Mutating a minibinder against imidazoleglycerol-phosphate dehydratase

A phenylalanine on a surface loop stood out at this site on imidazoleglycerol-phosphate dehydratase, a histidine biosynthesis enzyme, here from the Parcubacteria group. Near it lay a proline and a strand carrying both acidic and basic side chains. All structures and all gains or losses in binding were computed, and none was checked by experiment.

Target sequence: MNNFSMQNSSYTIQKSSPSEVVIQRKTAESDIVVTLSGSWKGTDVTPRQCQWNTGIAFFNHMIQLVCRRAGLNIDAEFRCVLPETFAAHVVWEDVGMAMGACVNELLARRRQDGVEGAGGGTACIDEALSSCYMSFEGRSNCFIIVADSSAAGRELVEDAKMQDVRQFFEGFAQGARSTIHLTIGAAEDTHHLWESAFRAFGEALRVVLQPNEWRKGVIVGVKDTGD

Starting binder, 90 residues: GEKEREQLRRSFEQMMSFMEYMLERMKENPEKYGVNEDQLDEFEEAFERILRLAAENDDFEYIMNNEVFREFLRLFQEVQDTYFDHLGKR

Predicted structure:
Amino acid sequence: MNNFSMQNSSYTIQKSSPSEVVIQRKTAESDIVVTLSGSWKGTDVTPRQCQWNTGIAFFNHMIQLVCRRAGLNIDAEFRCVLPETFAAHVVWEDVGMAMGACVNELLARRRQDGVEGAGGGTACIDEALSSCYMSFEGRSNCFIIVADSSAAGRELVEDAKMQDVRQFFEGFAQGARSTIHLTIGAAEDTHHLWESAFRAFGEALRVVLQPNEWRKGVIVGVKDTGD
Amino acid sequence: GEKEREQLRRSFEQMMSFMEYMLERMKENPEKYGVNEDQLDEFEEAFERILRLAAENDDFEYIMNNEVFREFLRLFQEVQDTYFDHLGKR
């Protein structure tokens, strides 16, 4: 029953297939459309110009990195429903929720063929190294460990508060109904710190979405708790 | 107090940066967002009026309660509504 909550909430599924999902998430604060598309068994999807319209340049850049590492075209369109109460953390968190919902729906469409549903990745840029692991088991958890370092102690990365950047992952885990472990190593440059994190996140997504015929027909939830 | 005034300044600046970024993207390719030149011109004019008001005042509570700011927010909302209506027609 875990997938029913997505249908009964702020989310509207506009399109759903094993190779493409479009979800609109609308609340009193935000209105968001996310499109995910990627190749699946007999349907080839090639890289294209994606629409990264979050209103935050650094966030758009991070989504681009996720596209490249996960092998997905990702469009993210954001509208502030109540401009007088705008807060940047809402952009990060709620786009995360919508994107997570898209990944979860994509997995639901791939389960009959067999799909991993769990996976991890490690990535670096210069001195920064991060790892990420995700497991889509119908409950939301987000664990972020950031090693003590000069970069980790800063407030800003580019045009964003580092606190807000963290909320993307928290939102993603909530929307995806997944557990995420993100471990971010020591860094001297705040851009390197977060870029390594988003690269690792993208690598994990690539693995999560891969076919695995040994998992054909596996159902997320109560029936799947012993496996 | 001083802490509250600084928080309000930061919130205002964050909002203005977001709206400026969106304005710039829409000006680069209005067709992509479904917005027209008149709508963008009105929004840009309002944005510039707020920048001038903010350049003359340090009191962000006054600025955010000003008629000029309310008109700015209204025009931004109209631009966003046009953009998302355009997305929904696809």

In the starting model, binder helix 1 laid M15 and F18 against that phenylalanine, target F86. Helix 4 ran past target P83 and along the strand from target E77 to C80. Each mutant was made from, and compared with, the best design so far.

1. F76L with F84W had a strongly negative predicted effect. In helix 4, F76 had rested on target P83, and F84 on target D31, E77, F78 and R79. The mutant gave no reliable binding pose. Leucine may have covered too little, or tryptophan may have been too bulky, but the pair could not be separated.

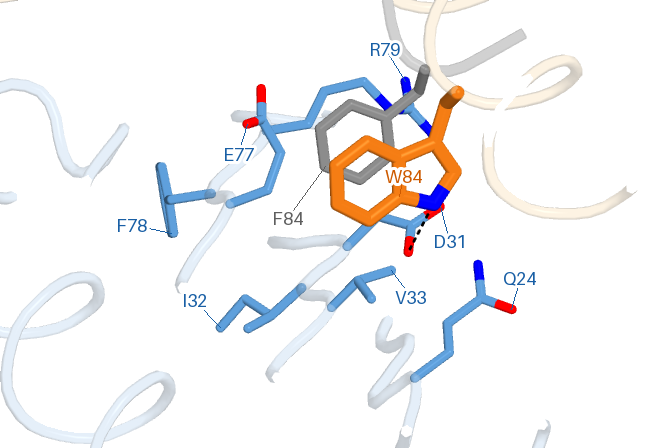
F84W beside target D31, E77, F78 and R79, with the old side chain gray, the new one orange and target residues blue. Throughout, dashed lines are the polar contacts of just the one model drawn; a bond that most other predictions lack is treated as absent in the text.

2. Q14E with L73I came out ahead in the prediction and became the best design so far. In helix 1, E14 kept the glutamine's hydrogen bond to the target A88 backbone, touched target F86 and formed a salt bridge with target K161. That charge pairing plausibly outweighed the nearby negative charge of target D164. In helix 4, I73 stayed on target P83 but left E84, which binder F69 now touched. Either mutation could have contributed.

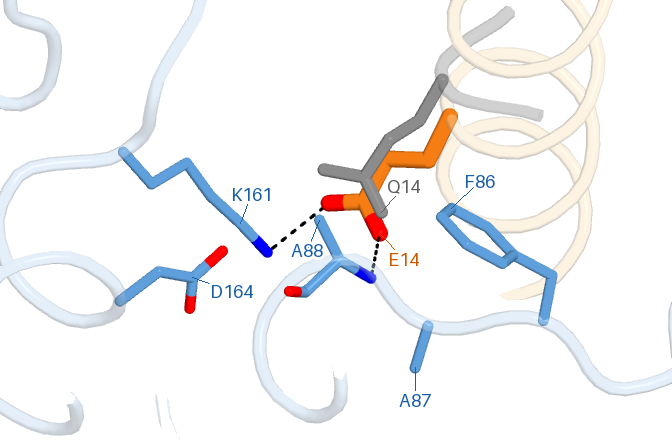
Q14E near target F86, A88, K161 and D164.

3. With F18Y and K32Q, predicted affinity decreased. Y18 touched the same target residues as the phenylalanine (G55, F78, C80 and F86), and Q32, in a binder loop, kept the hydrogen bond to target Q51. These contacts did not explain the loss, though a hydroxyl in such nonpolar surroundings might have been costly.

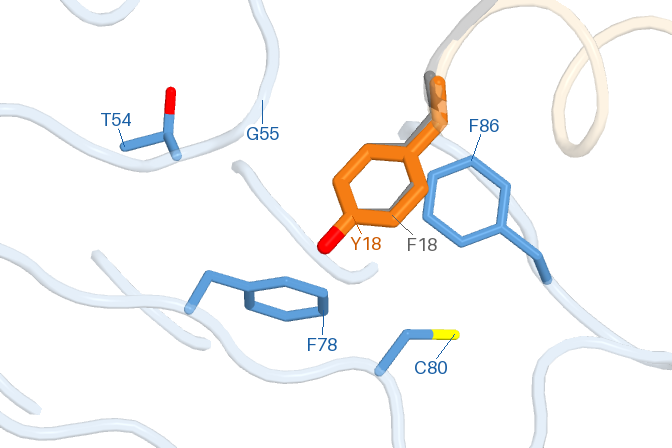
F18Y among target G55, F78, C80 and F86.

4. F60Y plus F84M fell far behind in the prediction. F60, in helix 3, had made no lasting contact with the target, whereas F84 had covered target E77, F78 and R79. That made position 84 the likelier cause, but no dependable pose emerged to inspect.

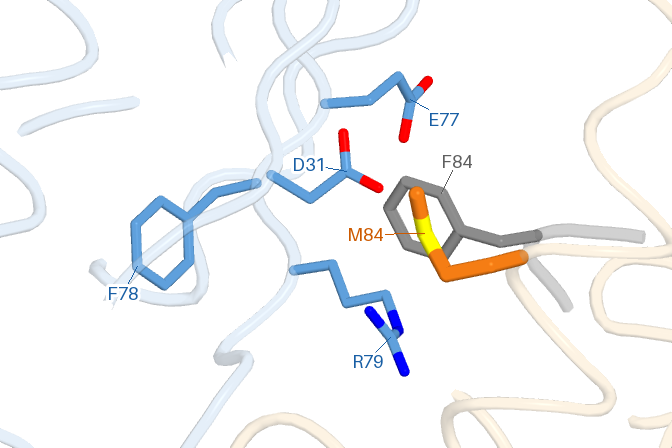
F84M beside target D31, E77, F78 and R79.

5. M19Y with F84M was expected to hurt badly. In helix 1, M19 had packed against target P83, but the tyrosine only grazed P83 and C80. M84 left target F78 and R79 for D31, I32 and V33 while keeping E77. The whole binder shifted, suggesting that the new side chains did not suit the earlier fit.

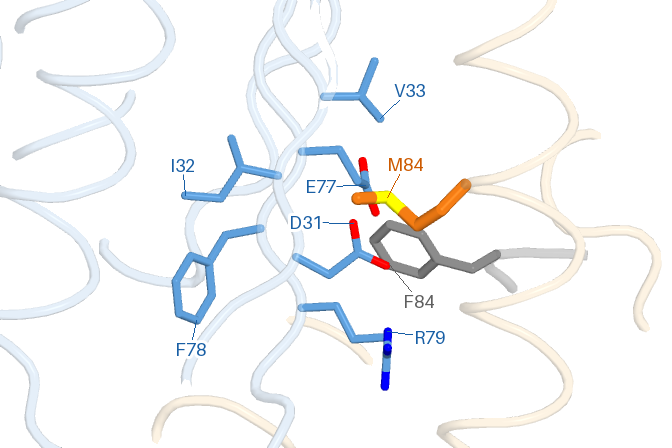
F84M with target D31, I32, V33, E77, F78 and R79.

6. Predicted affinity decreased sharply for Y21A with I73L. Y21, in helix 1, had lain over target G55 and A57 and hydrogen-bonded to target N60, whereas alanine reached only G55. L73 restored the starting residue and its contact with target E84, which binder F69 lost. Removing the ring and hydroxyl seemed the larger injury, although it was not tested alone.

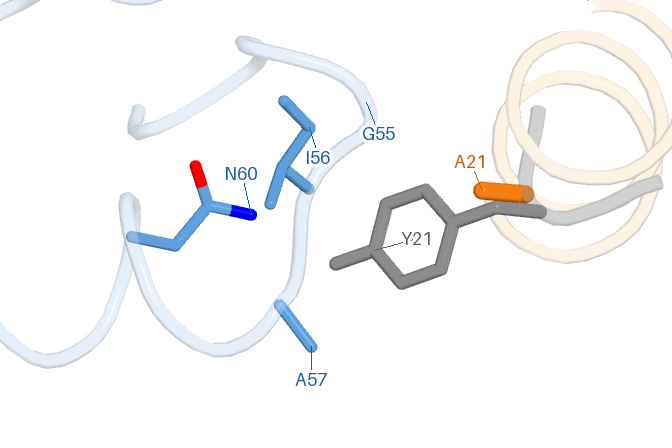
Y21A next to target G55, I56, A57 and N60.

7. F84M alone had a large negative predicted effect. Where the ring had spanned target E77, F78 and R79, methionine touched only R79. A flat, rigid ring probably covered the strand and the nonpolar stems of its charged side chains better than a flexible chain could. This mutation could by itself have accounted for the setbacks of mutants 4 and 5.

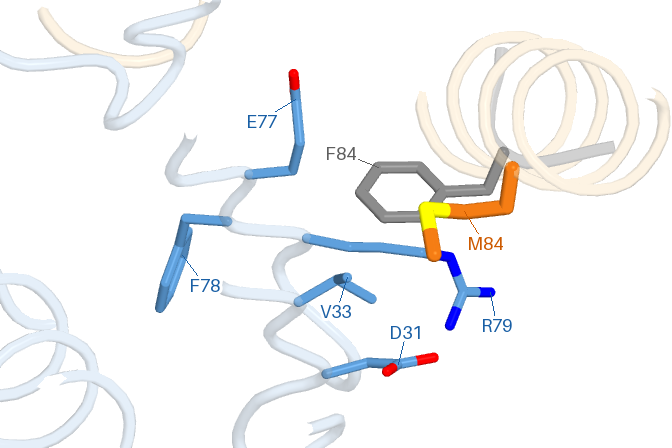
F84M near target D31, V33, E77, F78 and R79.

8. E14Y with R90V came out far behind in the prediction. Tyrosine could not reproduce the salt bridge from E14 to target K161, while R90, at the binder's tail, had only brushed target Q51 and E77. Position 14 was thus the stronger suspect, but the mutant had no credible pose to confirm it.

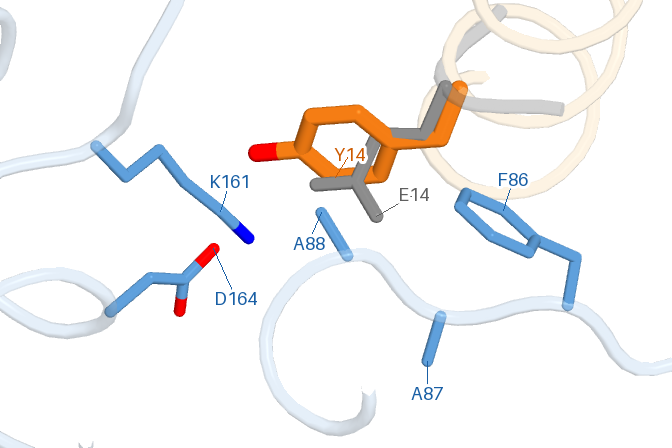
E14Y, laid onto the earlier design's pose, near target F86, A88, K161 and D164.

9. Y83K with G88L was expected to help, and both mutations were carried forward. In helix 4, Y83 had hydrogen-bonded to target N53 and E77, and lysine replaced those bonds with a salt bridge to E77. G88 had made no stable contact, but leucine reached target V33. Charge pairing, added hydrophobic contact and leucine's greater preference for helices were all plausible contributors.

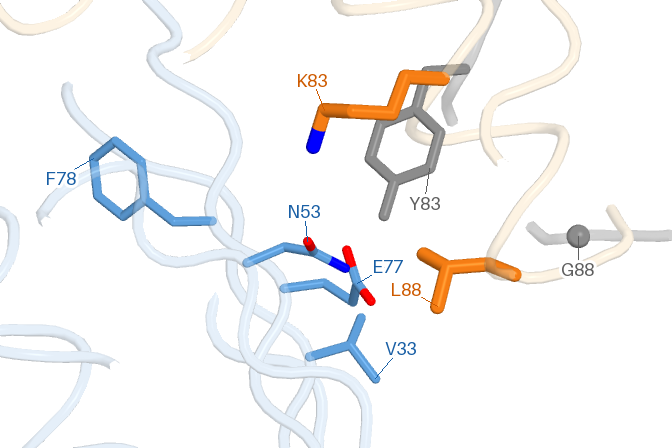
Y83K and G88L with target V33, N53, E77 and F78.

10. D81K sharply decreased predicted affinity. The aspartate in helix 4 had formed a salt bridge with target R79, which the lysine hardly touched. Putting a positive charge beside an arginine probably turned attraction into repulsion, and new contacts from binder K32 and Y33 did not compensate.

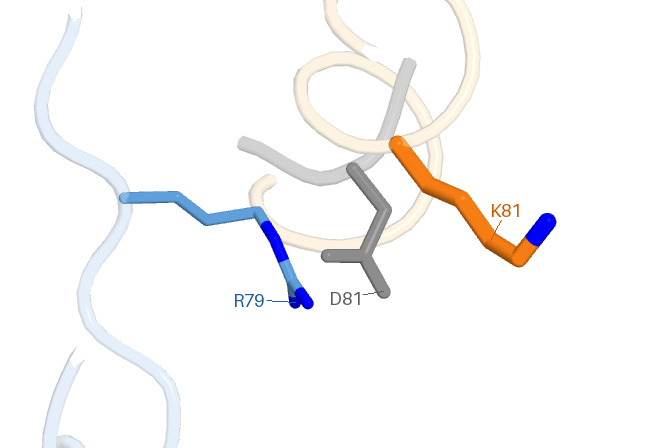
D81K beside target R79.

11. For F18Y with F84M, the predicted effect was strongly negative. Y18 retained the contacts with target G55, F78 and F86. M84 gave up target R79 and picked up I32 and V33, while binder M19 and F76 both came off target P83. Since F84M had already done badly alone, this said little about the tyrosine.

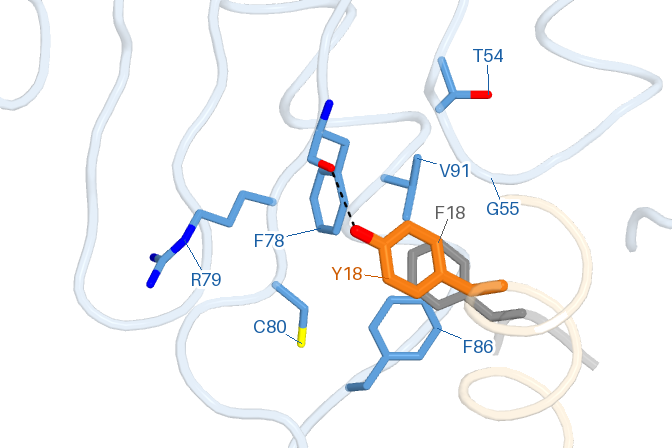
F18Y among target G55, F78, C80 and F86.

12. M15K left predicted affinity essentially unchanged and was not kept. Like the methionine in helix 1, lysine lay against target F86, and it also touched target E84 and T85, without a salt bridge. Its long carbon chain apparently stood in for methionine well enough.

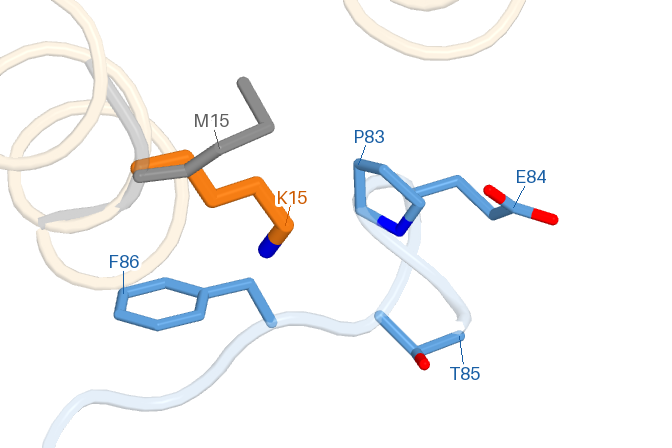
M15K along target P83, E84, T85 and F86.

13. F18Y together with M19Y was expected to hurt considerably. Both tyrosines kept the earlier packing and added hydrogen bonds to the target backbone, Y18 at C80 and Y19 at P83. However, binder E14 lost its bond to target A88, Y21 left target A57, and Q80 no longer packed against target C80. The larger side chains may have gained their bonds at the expense of the surrounding fit.

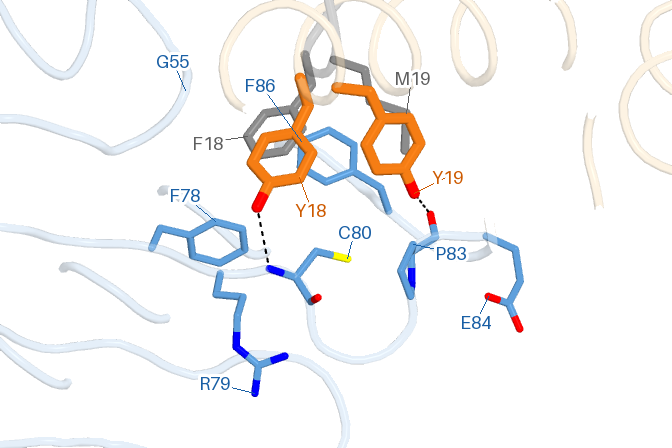
F18Y and M19Y with target G55, F78, C80, P83 and F86.

14. Q80M on its own finished far behind in the prediction, with no trustworthy pose. In helix 4, Q80 had packed against target R79 and C80 and hydrogen-bonded to the C80 backbone. Methionine is similar in size but lacks the amide, so that bond was probably an important anchor.

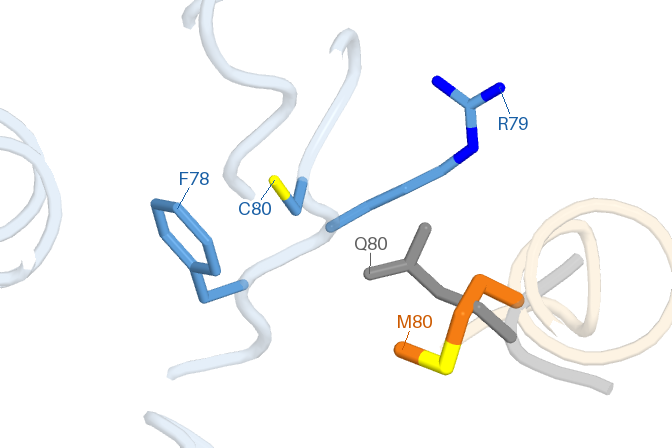
Q80M, laid onto the earlier design's pose, beside target F78, R79 and C80.

15. Combining F18Y with Q80M also decreased predicted affinity greatly. This time there was a pose, in which M80 touched only target R79 and the Q80 hydrogen bond was gone. Y18 bonded to the backbone of target F78 and C80, but that did not rescue the design, and binder K83 lost its salt bridge to target E77.

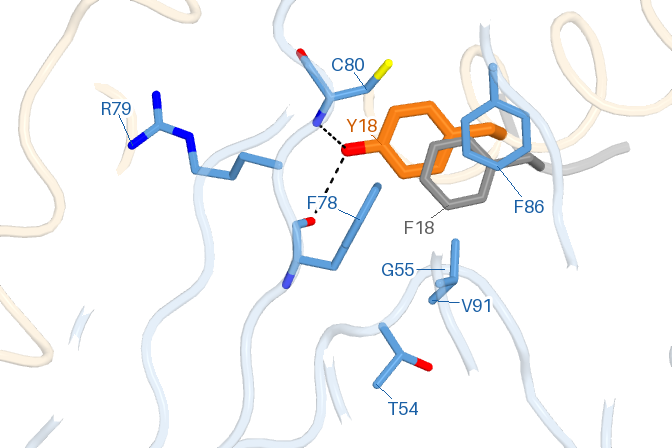
F18Y near target G55, F78, C80 and F86.

16. L87Y had a positive predicted effect and was kept. Leucine, near the end of helix 4, had touched only target E77, whereas tyrosine also reached target V33 and Q51. Binder F84 gained contact with V33 as L88 lost it. The broader ring probably covered more of this partly polar edge of the site.

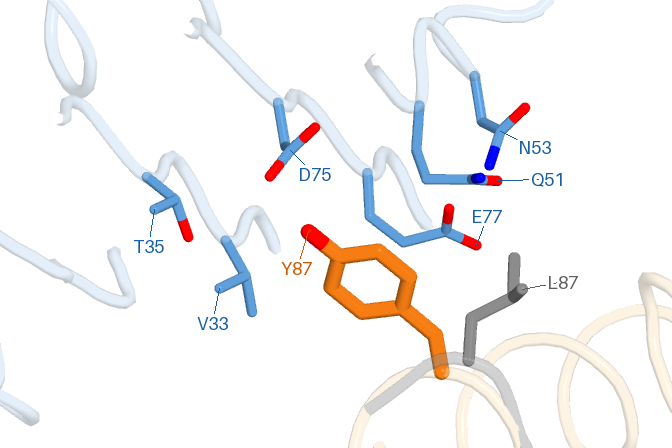
L87Y with target V33, Q51 and E77.

Mutant 16 was the best design overall. It carried Q14E, L73I, Y83K, L87Y and G88L, had a confidently modelled interface, and came out far ahead of the start in the prediction.

Final binder: GEKEREQLRRSFEEMMSFMEYMLERMKENPEKYGVNEDQLDEFEEAFERILRLAAENDDFEYIMNNEVFREFIRLFQEVQDTKFDHYLKR

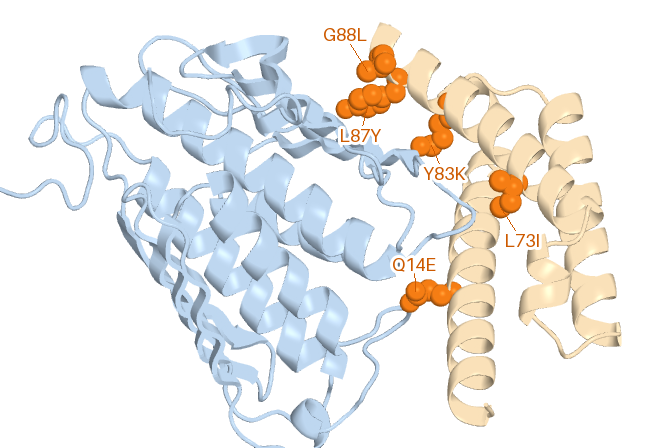
The final complex, with the target pale blue, the binder pale orange and side chains that differ from the start as orange spheres.

For this target, the predictions favored aromatic coverage supported by matched charges. On binder helix 4, the clearest preferences came from single mutations: phenylalanine at 84 over the target strand, glutamine at 80 to bond to the target C80 backbone, aspartate at 81 opposite target R79, and tyrosine at 87 over target V33, Q51 and E77. Lysine at 83, facing target E77, and leucine at 88 were favored as a pair.

On helix 1, the evidence came mostly from paired mutations. It favored glutamate at 14 near target K161, phenylalanine at 18 against target F78 and F86, and tyrosine at 21 reaching target N60. Position 15 accepted methionine or lysine, and nonpolar M19, I73 and F76 covered target P83.

The predictions argued against methionine at 80 or 84 and a positive charge at 81. Less firmly, they disfavored alanine at 21 and tyrosine at 14, 18 or 19, even where tyrosine at the last two added hydrogen bonds.